How does a small protein grip a surface that mixes oily side chains, charged groups and exposed backbone? Each calls for a different partner, and any polar group stripped of water needs something in return. That is the problem posed by Immunity protein 51 from Sphaerotilaceae, the target here of a 94-residue minibinder.

Target sequence: MAVWQFDLAFAHGSAKASWHPSSRSDVMHYLASRVGPSTPMLEGWRYFGDEAHNCIDMVSDPDGHYELHARLDACATETDHFIDVVCDVAHALGCEFFSAELAALLPPRSRALKDALQRSTAWRFALDPEGFDTDA

Starting binder: NKIYYLVIRAKLGKKPLPIFVFYVYGKFFVIIDGKVKKMTQEEFKEKVEELIEKYSKDPNFKLYKYDGNKLKEVTKEEFLEVVDEIIKDYEKNQ

Structure prediction before any mutation:
Amino acid sequence: MAVWQFDLAFAHGSAKASWHPSSRSDVMHYLASRVGPSTPMLEGWRYFGDEAHNCIDMVSDPDGHYELHARLDACATETDHFIDVVCDVAHALGCEFFSAELAALLPPRSRALKDALQRSTAWRFALDPEGFDTDA
Amino acid sequence: NKIYYLVIRAKLGKKPLPIFVFYVYGKFFVIIDGKVKKMTQEEFKEKVEELIEKYSKDPNFKLYKYDGNKLKEVTKEEFLEVVDEIIKDYEKNQ
């Protein structure tokens, strides 16, 4: 993950989705149609979209269980549109979001993701790349 | 004077473990398991060499560089040339 990217895990919530894919293969097909072609990175890890910018990661184990993560590019102008797509995907899968950085669950709403992005380290980098630091 | 983003990929156990390495305007960072660690120049060079040595025998070991648009797979020699370029850029701006 690059310093300009904000990570959100797709988390299961109580919200009903308009579409519930039953298998990893169905979810892969759906993501390809909404986000872009998949590219393998390692065994059990592939991404949809643009790995250096806006993408969705799928991380799988050998048993067919998988996790989904959205990475939002704080520097790109098209990120507002990608947030809408990520929210549509979350609705279709019956998911909310979890940010480990913010220690927060987020509803699958574009305003909530945009506000969370603006609170992120990636946003701080985007505002001032030359002055950026992570004094933890 | 710029941003470098390098990726070291390896598999540990059942899950893939990507290691992200980047240099941002005179600051060195390594990301392991989603945790960012800031480093000195010396720590950065030692860490990169350690990671390559540790994982170079993994059949899933791959090295990438960011070309300003996307990640491109590179050889070990090409990867280390970029690391040397980063170190030189850092030293030039001291």
């Amino acid at each position: 993950m690059a310093v300009w990217q904000f990570d959100l895990a797709f988390a299961h919530g109580s919200a009903k989705a308009s579409w519930h894919p039953s298998s990893r293969s169905d979810v892969m097909h759906y993501l390809a149609s909404r986000v872009g072609p998949s590219t393998p990175m390692l065994e059990g890890w592939r991404y949809f979209g643009d790995e250096a910018h806006n993408c969705i990661d799928m991380v799988s184990d050998p048993d067919g269980h998988y996790e989904l993560h959205a990475r939002l590019d704080a520097c790109a102008t098209e990120t507002d549109h990608f947030i809408d797509v990520v929210c549509d995907v979350a609705h279709a899968l019956g998911c909310e979001f979890f940010s480990a950085e913010l220690a927060a669950l987020l509803p699958p709403r574009s305003r909530a993701l945009k506000d969370a992005l603006q609170r992120s380290t990636a946003w701080r980098f985007a505002l001032d790349p030359e002055g950026f630091d992570t004094d933890a | 004077n710029k941003i470098y983003y390098l990726v070291i990929r390896a598999k540990l156990g059942k899950k893939p473990l990507p290691i992200f390495v980047f240099y941002v305007y005179g600051k060195f960072f390594v990301i392991i398991d989603g945790k960012v660690k800031k480093m000195t120049q010396e720590e950065f060079k030692e860490k990169v060499e350690e990671l390559i040595e540790k994982y170079s025998k993994d059949p899933n070991f791959k090295l990438y560089k960011y070309d300003g648009n996307k990640l491109k797979e590179v050889t070990k020699e090409e990867f280390l040339e970029v690391v040397d370029e980063i170190i030189k850029d850092y030293e030039k701006n001291q």

Every structure and every effect on binding below is computed rather than measured. Each variant is built from and compared with the reference, the best design so far, and its mutations carry forward only if it becomes the new reference.

What does Y5F/A10R do to the starting binder?

Prediction: The variant is expected to be a weaker binder. In the reference's first strand, Tyr5 rests against target Met1 and Ala2, while Ala10 only grazes target Leu42. The variant cannot be placed reliably on the target, so neither the lost hydroxyl nor the added bulk and charge can be singled out.

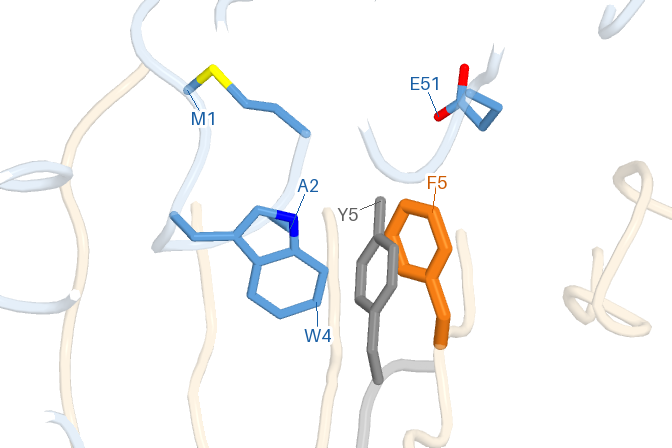
Y5F near target Met1, Ala2, Trp4 and Glu51, with the old side chain gray, the new one orange and target residues blue. The close-ups each come from a single predicted structure, whose polar contacts are dashed; a bond that most other predictions lack is treated as absent in the text.

How about R9I/Y25K?

Prediction: This pair is predicted to be harmful. Binder Arg9, in the first strand, lies against target Met41 and Leu42 and pairs with Glu51, while the binder's loop residue Tyr25 covers target Pro129 and Glu130. Losing either the charge or the ring could matter, but the variant yields no trustworthy complex to inspect.

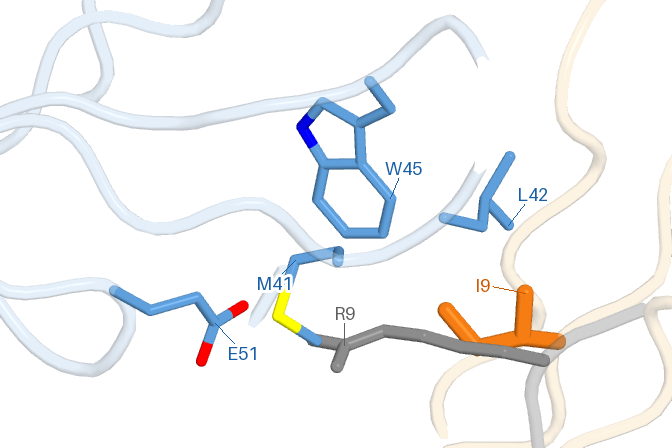
R9I near target Met41, Leu42, Trp45 and Glu51.

What follows from P16I, in the second strand?

Prediction: Predicted affinity is lower. Binder Pro16 sits against target Trp45, and with isoleucine the binding arrangement is uncertain. Proline's compact ring or its restraint on the backbone may be what counts.

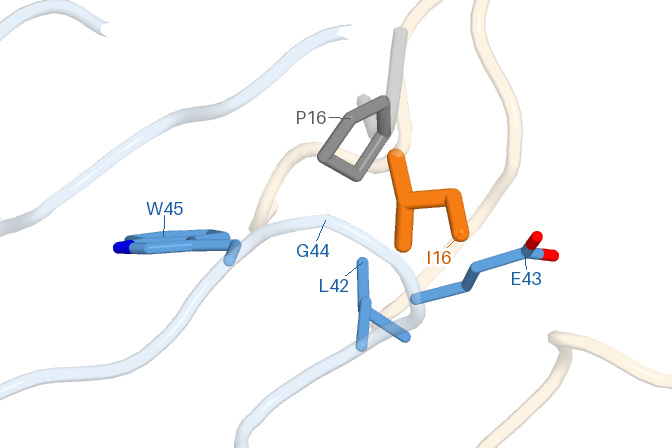
P16I laid onto the reference pose, near target Leu42 and Trp45.

And F22N, further along that strand?

Prediction: It is predicted to bind far better and becomes the reference. Binder Phe22 simply leans on target Val3. Asparagine touches target Ala2 and Val3 and hydrogen-bonds to the backbone of Met1 and Val3. Its amide probably satisfies backbone groups that a phenyl ring cannot, and the gain comes despite two salt bridges lost elsewhere.

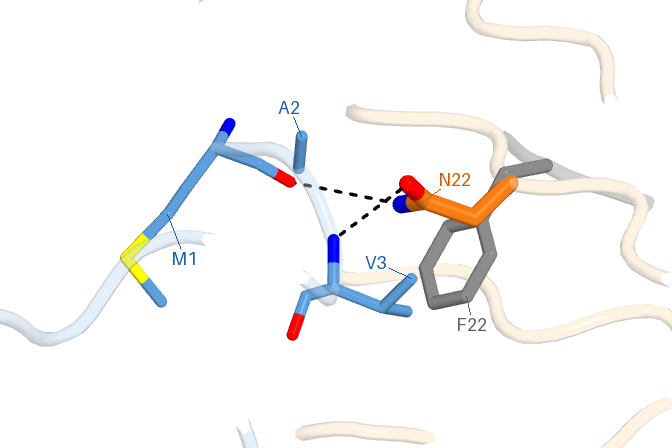
F22N beside target Met1, Ala2 and Val3.

What happens with Y66F, in the fifth strand?

Prediction: The variant is inferior by the score. Binder Tyr66 contacts target Trp4, Ala52 and His53, hydrogen-bonding to the last. Phenylalanine keeps no lasting contact, which suggests that the hydroxyl anchors the ring.

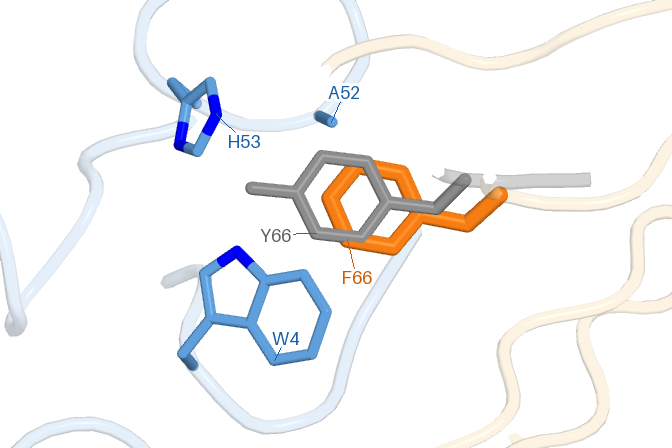
Y66F near target Trp4, Ala52 and His53.

How does P16F fare?

Prediction: It is predicted to bind worse. Binder Pro16 now touches target Leu42, as does its replacement, but binder Lys11 loses its salt bridge to target Glu43. With two larger hydrophobic residues falling short, proline's shape seems to matter.

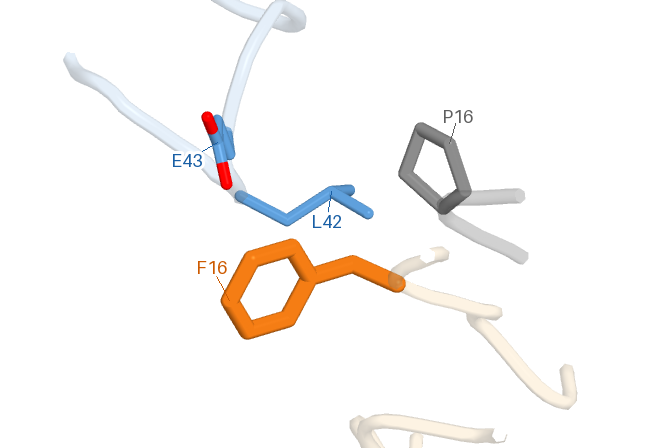
P16F beside target Leu42 and Glu43.

What should we expect from K27M, in the third strand?

Prediction: Predicted affinity is much lower. Binder Lys27 hydrogen-bonds to the backbone of target Phe132 and touches Asp133. Methionine instead meets target Pro129, and the binder shifts. Although similar in length, methionine has no side-chain donor for a backbone carbonyl, a likely cause of the drop.

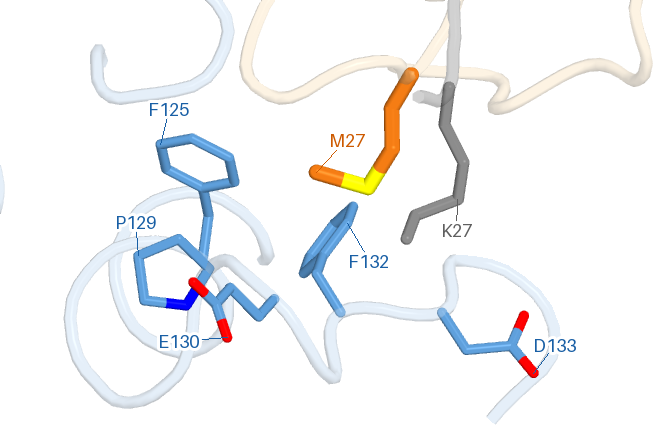
K27M near target Pro129, Phe132 and Asp133.

Where does Y5H rank?

Prediction: It is inferior by the score. In this reference, binder Tyr5 hydrogen-bonds to target Glu51 and to the backbone of Met1 and Ala2. Histidine keeps the Glu51 bond but loses both backbone bonds as the binder moves, perhaps because its reach is shorter.

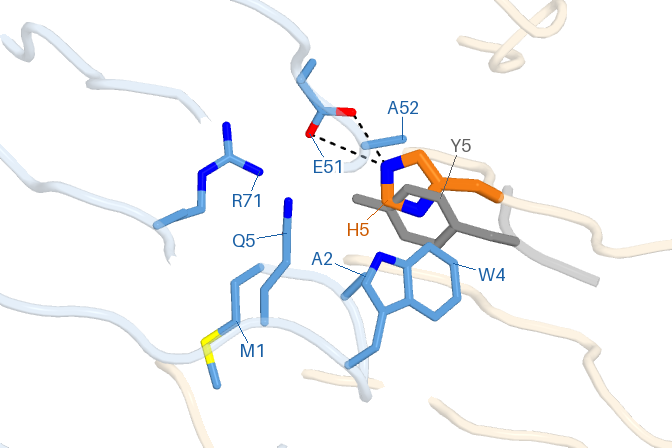
Y5H among target Met1, Ala2, Trp4 and Glu51.

What is the effect of L71M, in the sixth strand?

Prediction: The mutation is predicted to be harmful. Both side chains touch target Glu51, so the local contacts do not explain the result. Elsewhere, the backbone of binder Asn69 loses a hydrogen bond to target His53.

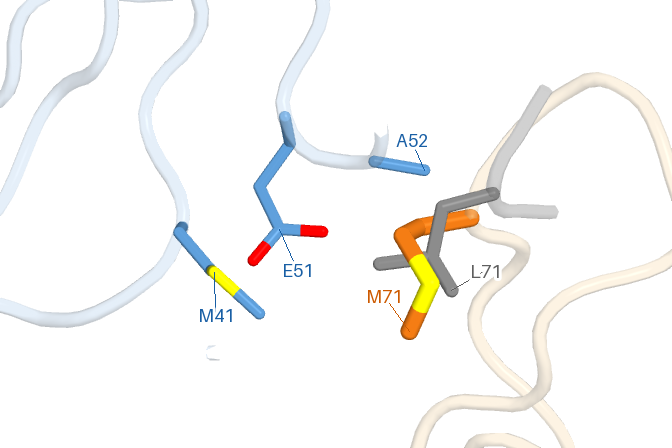
L71M near target Met41, Glu51 and Ala52.

How does Y5R compare?

Prediction: Predicted affinity is higher, and this variant becomes the reference. Arginine gives up the tyrosine's packing and backbone bonds for a salt bridge with target Glu51. That charge pairing may outweigh both those losses and the nearby positive charge of target Arg71. The binder also repositions, bringing its Pro16 onto target Val59 and its Val24 onto target Val3, which may contribute.

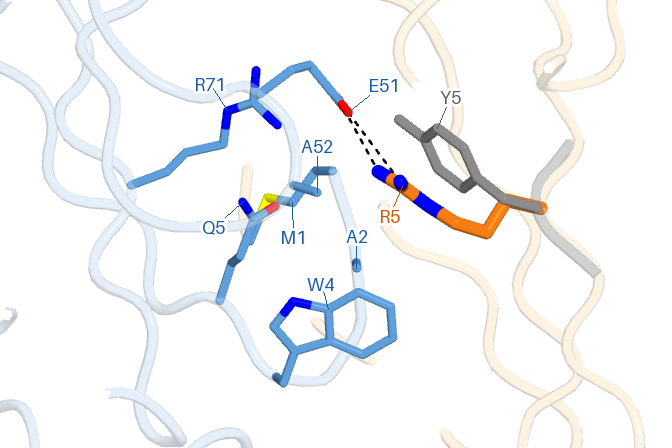
Y5R, with the old binder laid onto the new pose, near target Glu51 and Arg71.

From there, what does R5F do?

Prediction: A weaker binder is expected. Phenylalanine settles against target Trp4 but cannot pair with Glu51, supporting the idea that charge serves this position better than an aromatic ring.

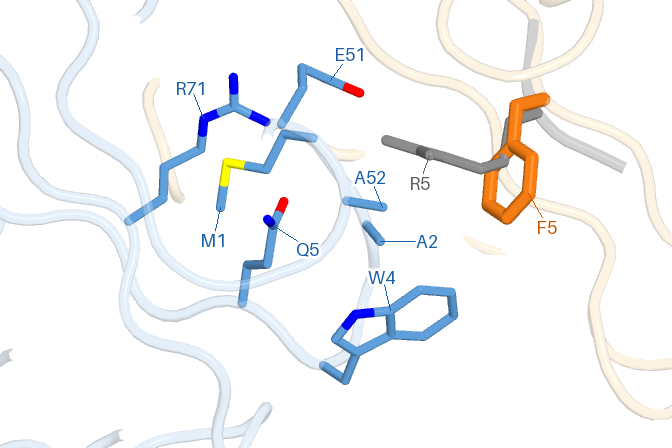
R5F near target Trp4, Glu51 and Arg71.

What about N69L, in a loop?

Prediction: It is predicted to be harmless but no improvement, so the reference stays. Binder Asn69 hydrogen-bonds to target Asp50 and touches Glu51, whereas leucine meets target Ala52. The exchange of polar for nonpolar contact appears roughly even.

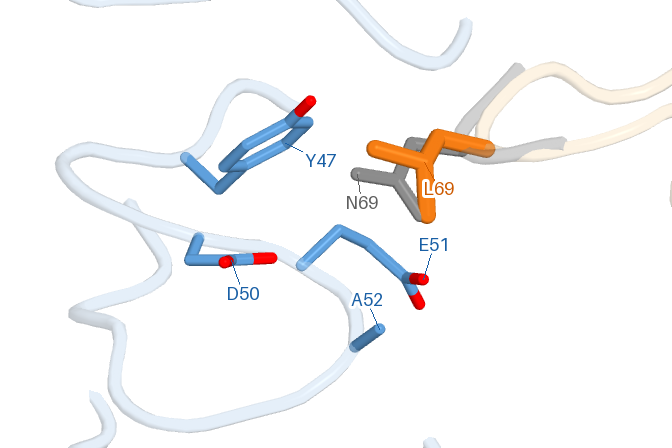
N69L near target Asp50, Glu51 and Ala52.

What comes of P18F/Y64A?

Prediction: This variant is expected to be a stronger binder, and both mutations enter the reference. In the second strand, binder Pro18 reaches only target Trp45, while phenylalanine spans Leu42, Trp45 and Val59. In the fifth strand, binder position 64 touches target Leu42 before and after. Fuller cover of this hydrophobic patch is a plausible reason, though neither mutation is tested alone.

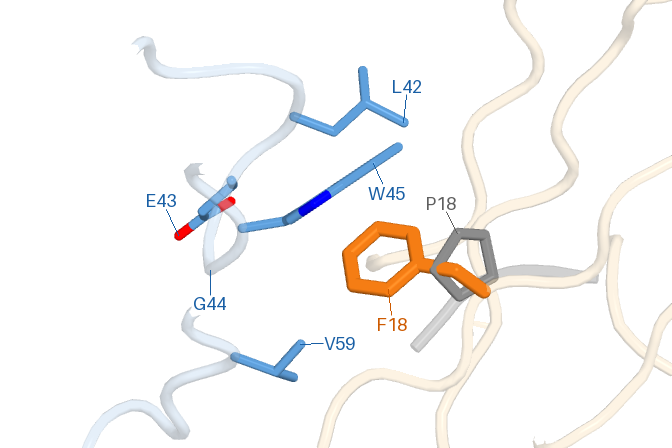
P18F beside target Leu42, Trp45 and Val59.

How does the binder respond to F18G/F20M?

Prediction: It is predicted to bind worse. Glycine loses the hold that binder Phe18 has on the patch, and methionine at position 20 keeps target Met1 but lets go of Trp45. Both mutations withdraw a ring from that tryptophan, so either could be responsible.

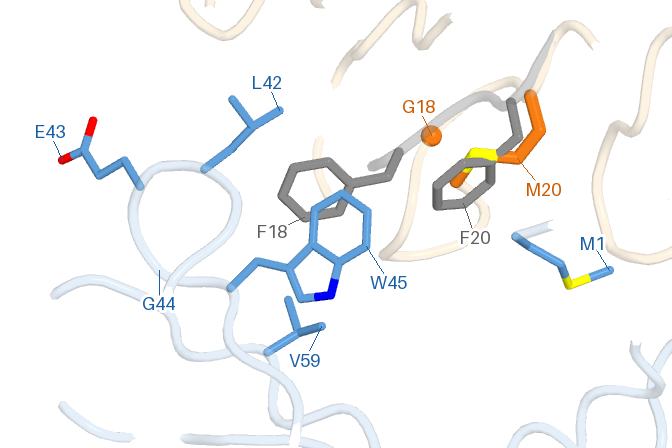
F18G/F20M near target Met1, Leu42, Trp45 and Val59.

And to R9Q/F18R?

Prediction: Predicted affinity is about the same, and the reference stands. Like the arginine it replaces, binder Gln9 touches target Leu42 and bonds to the backbone of Glu43. Binder Arg18 loses target Leu42 but still lies across Trp45 and Val59, adding a salt bridge to Asp57. A long chain with a charged tip may substitute for the ring, although the two mutations could offset each other.

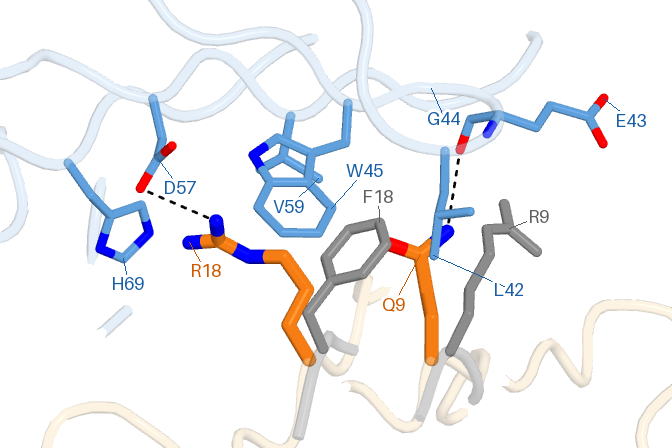
R9Q/F18R near target Glu43, Trp45, Asp57 and Val59.

What does Y25H bring?

Prediction: The variant is about level by the score and is not carried forward. Binder Tyr25 contacts target Phe125, Pro129 and Glu130. Histidine retains the first two and hydrogen-bonds to the third, so either ring seems adequate.

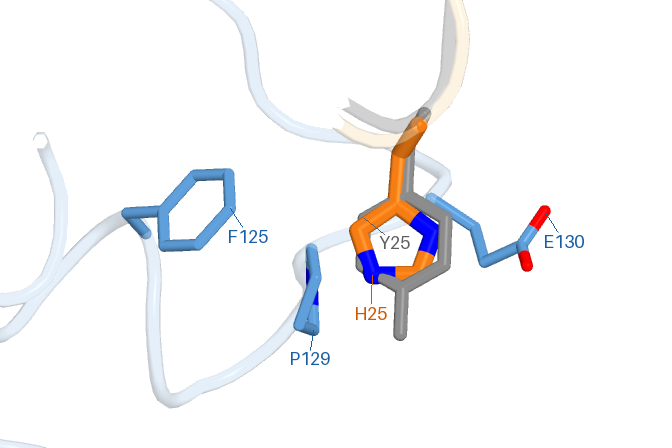
Y25H beside target Phe125, Pro129 and Glu130.

How does N69L behave in the present reference?

Prediction: Again it is predicted to be harmless, and asparagine stays. Contact moves from target Glu51 to Ala52, suggesting that this loop position can use either neighbor.

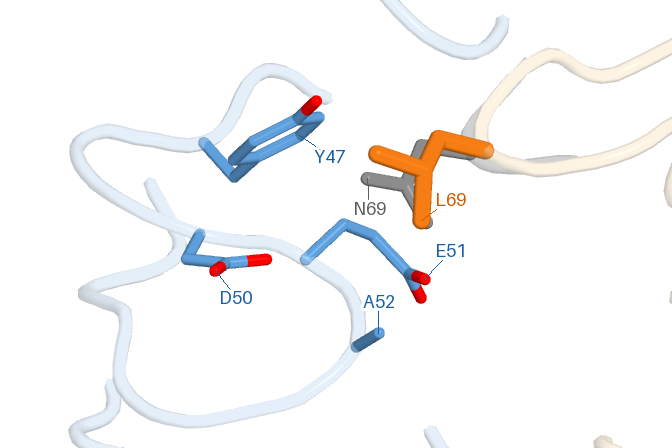
N69L near target Tyr47, Glu51 and Ala52.

What happens with D33L, in another loop?

Prediction: It is expected to bind about equally well, leaving the reference unchanged. Binder Asp33 forms a salt bridge with target Lys16, while leucine merely brushes target Ala100. That bridge may do little more than repay the cost of taking water from its charges.

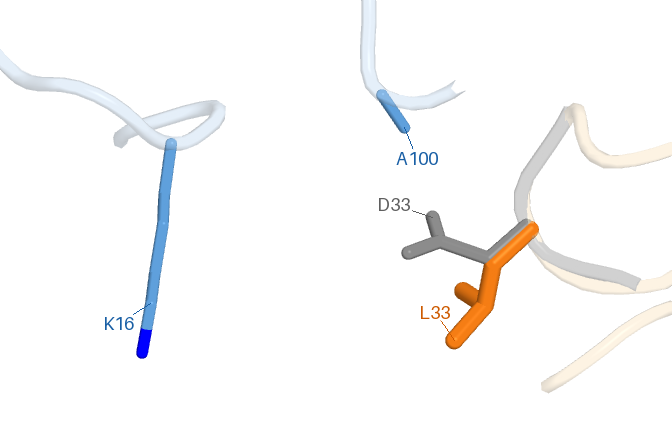
D33L near target Lys16 and Ala100.

The best design overall carries Y5R/P18F/F22N/Y64A. Its complex is modelled with confidence, and it is predicted to bind far better than the start.

Final binder: NKIYRLVIRAKLGKKPLFIFVNYVYGKFFVIIDGKVKKMTQEEFKEKVEELIEKYSKDPNFKLAKYDGNKLKEVTKEEFLEVVDEIIKDYEKNQ

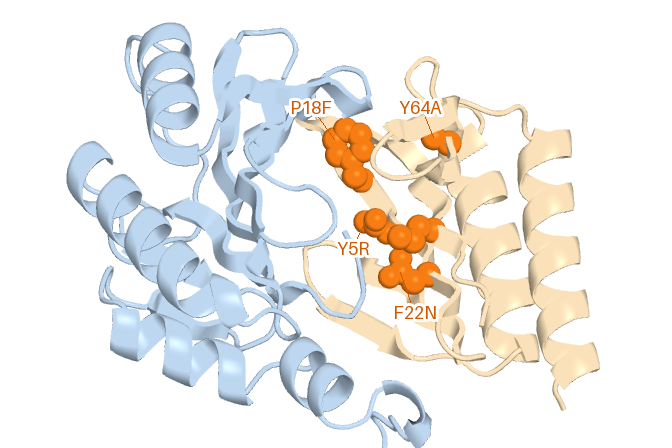
The whole final complex, with the target pale blue, the binder pale orange and side chains that differ from the start as orange spheres.

So what does this target want from a binder? Above all, the predictions favor side chains that hydrogen-bond to its backbone: binder Asn22 at target Met1 and Val3, and binder Lys27 at the stretch from target Pro129 to Phe132. They also favor binder Arg5 opposite target Glu51, together with the binder's hydroxyl-bearing Tyr66, compact Pro16 and branched Leu71. Around target Leu42, Trp45 and Val59, they favor large side chains at binder positions 18 and 20, though that evidence comes from paired mutations. Binder positions 25, 33 and 69 tolerate the single replacements tried.

The predictions argue against nonpolar side chains at binder positions 22 and 27, aromatic rings at 5, extra bulk at 16, and removing the rings at 18 and 20 together. They reward hydrophobic contact where the target offers an oily patch, and polar partners where it offers backbone.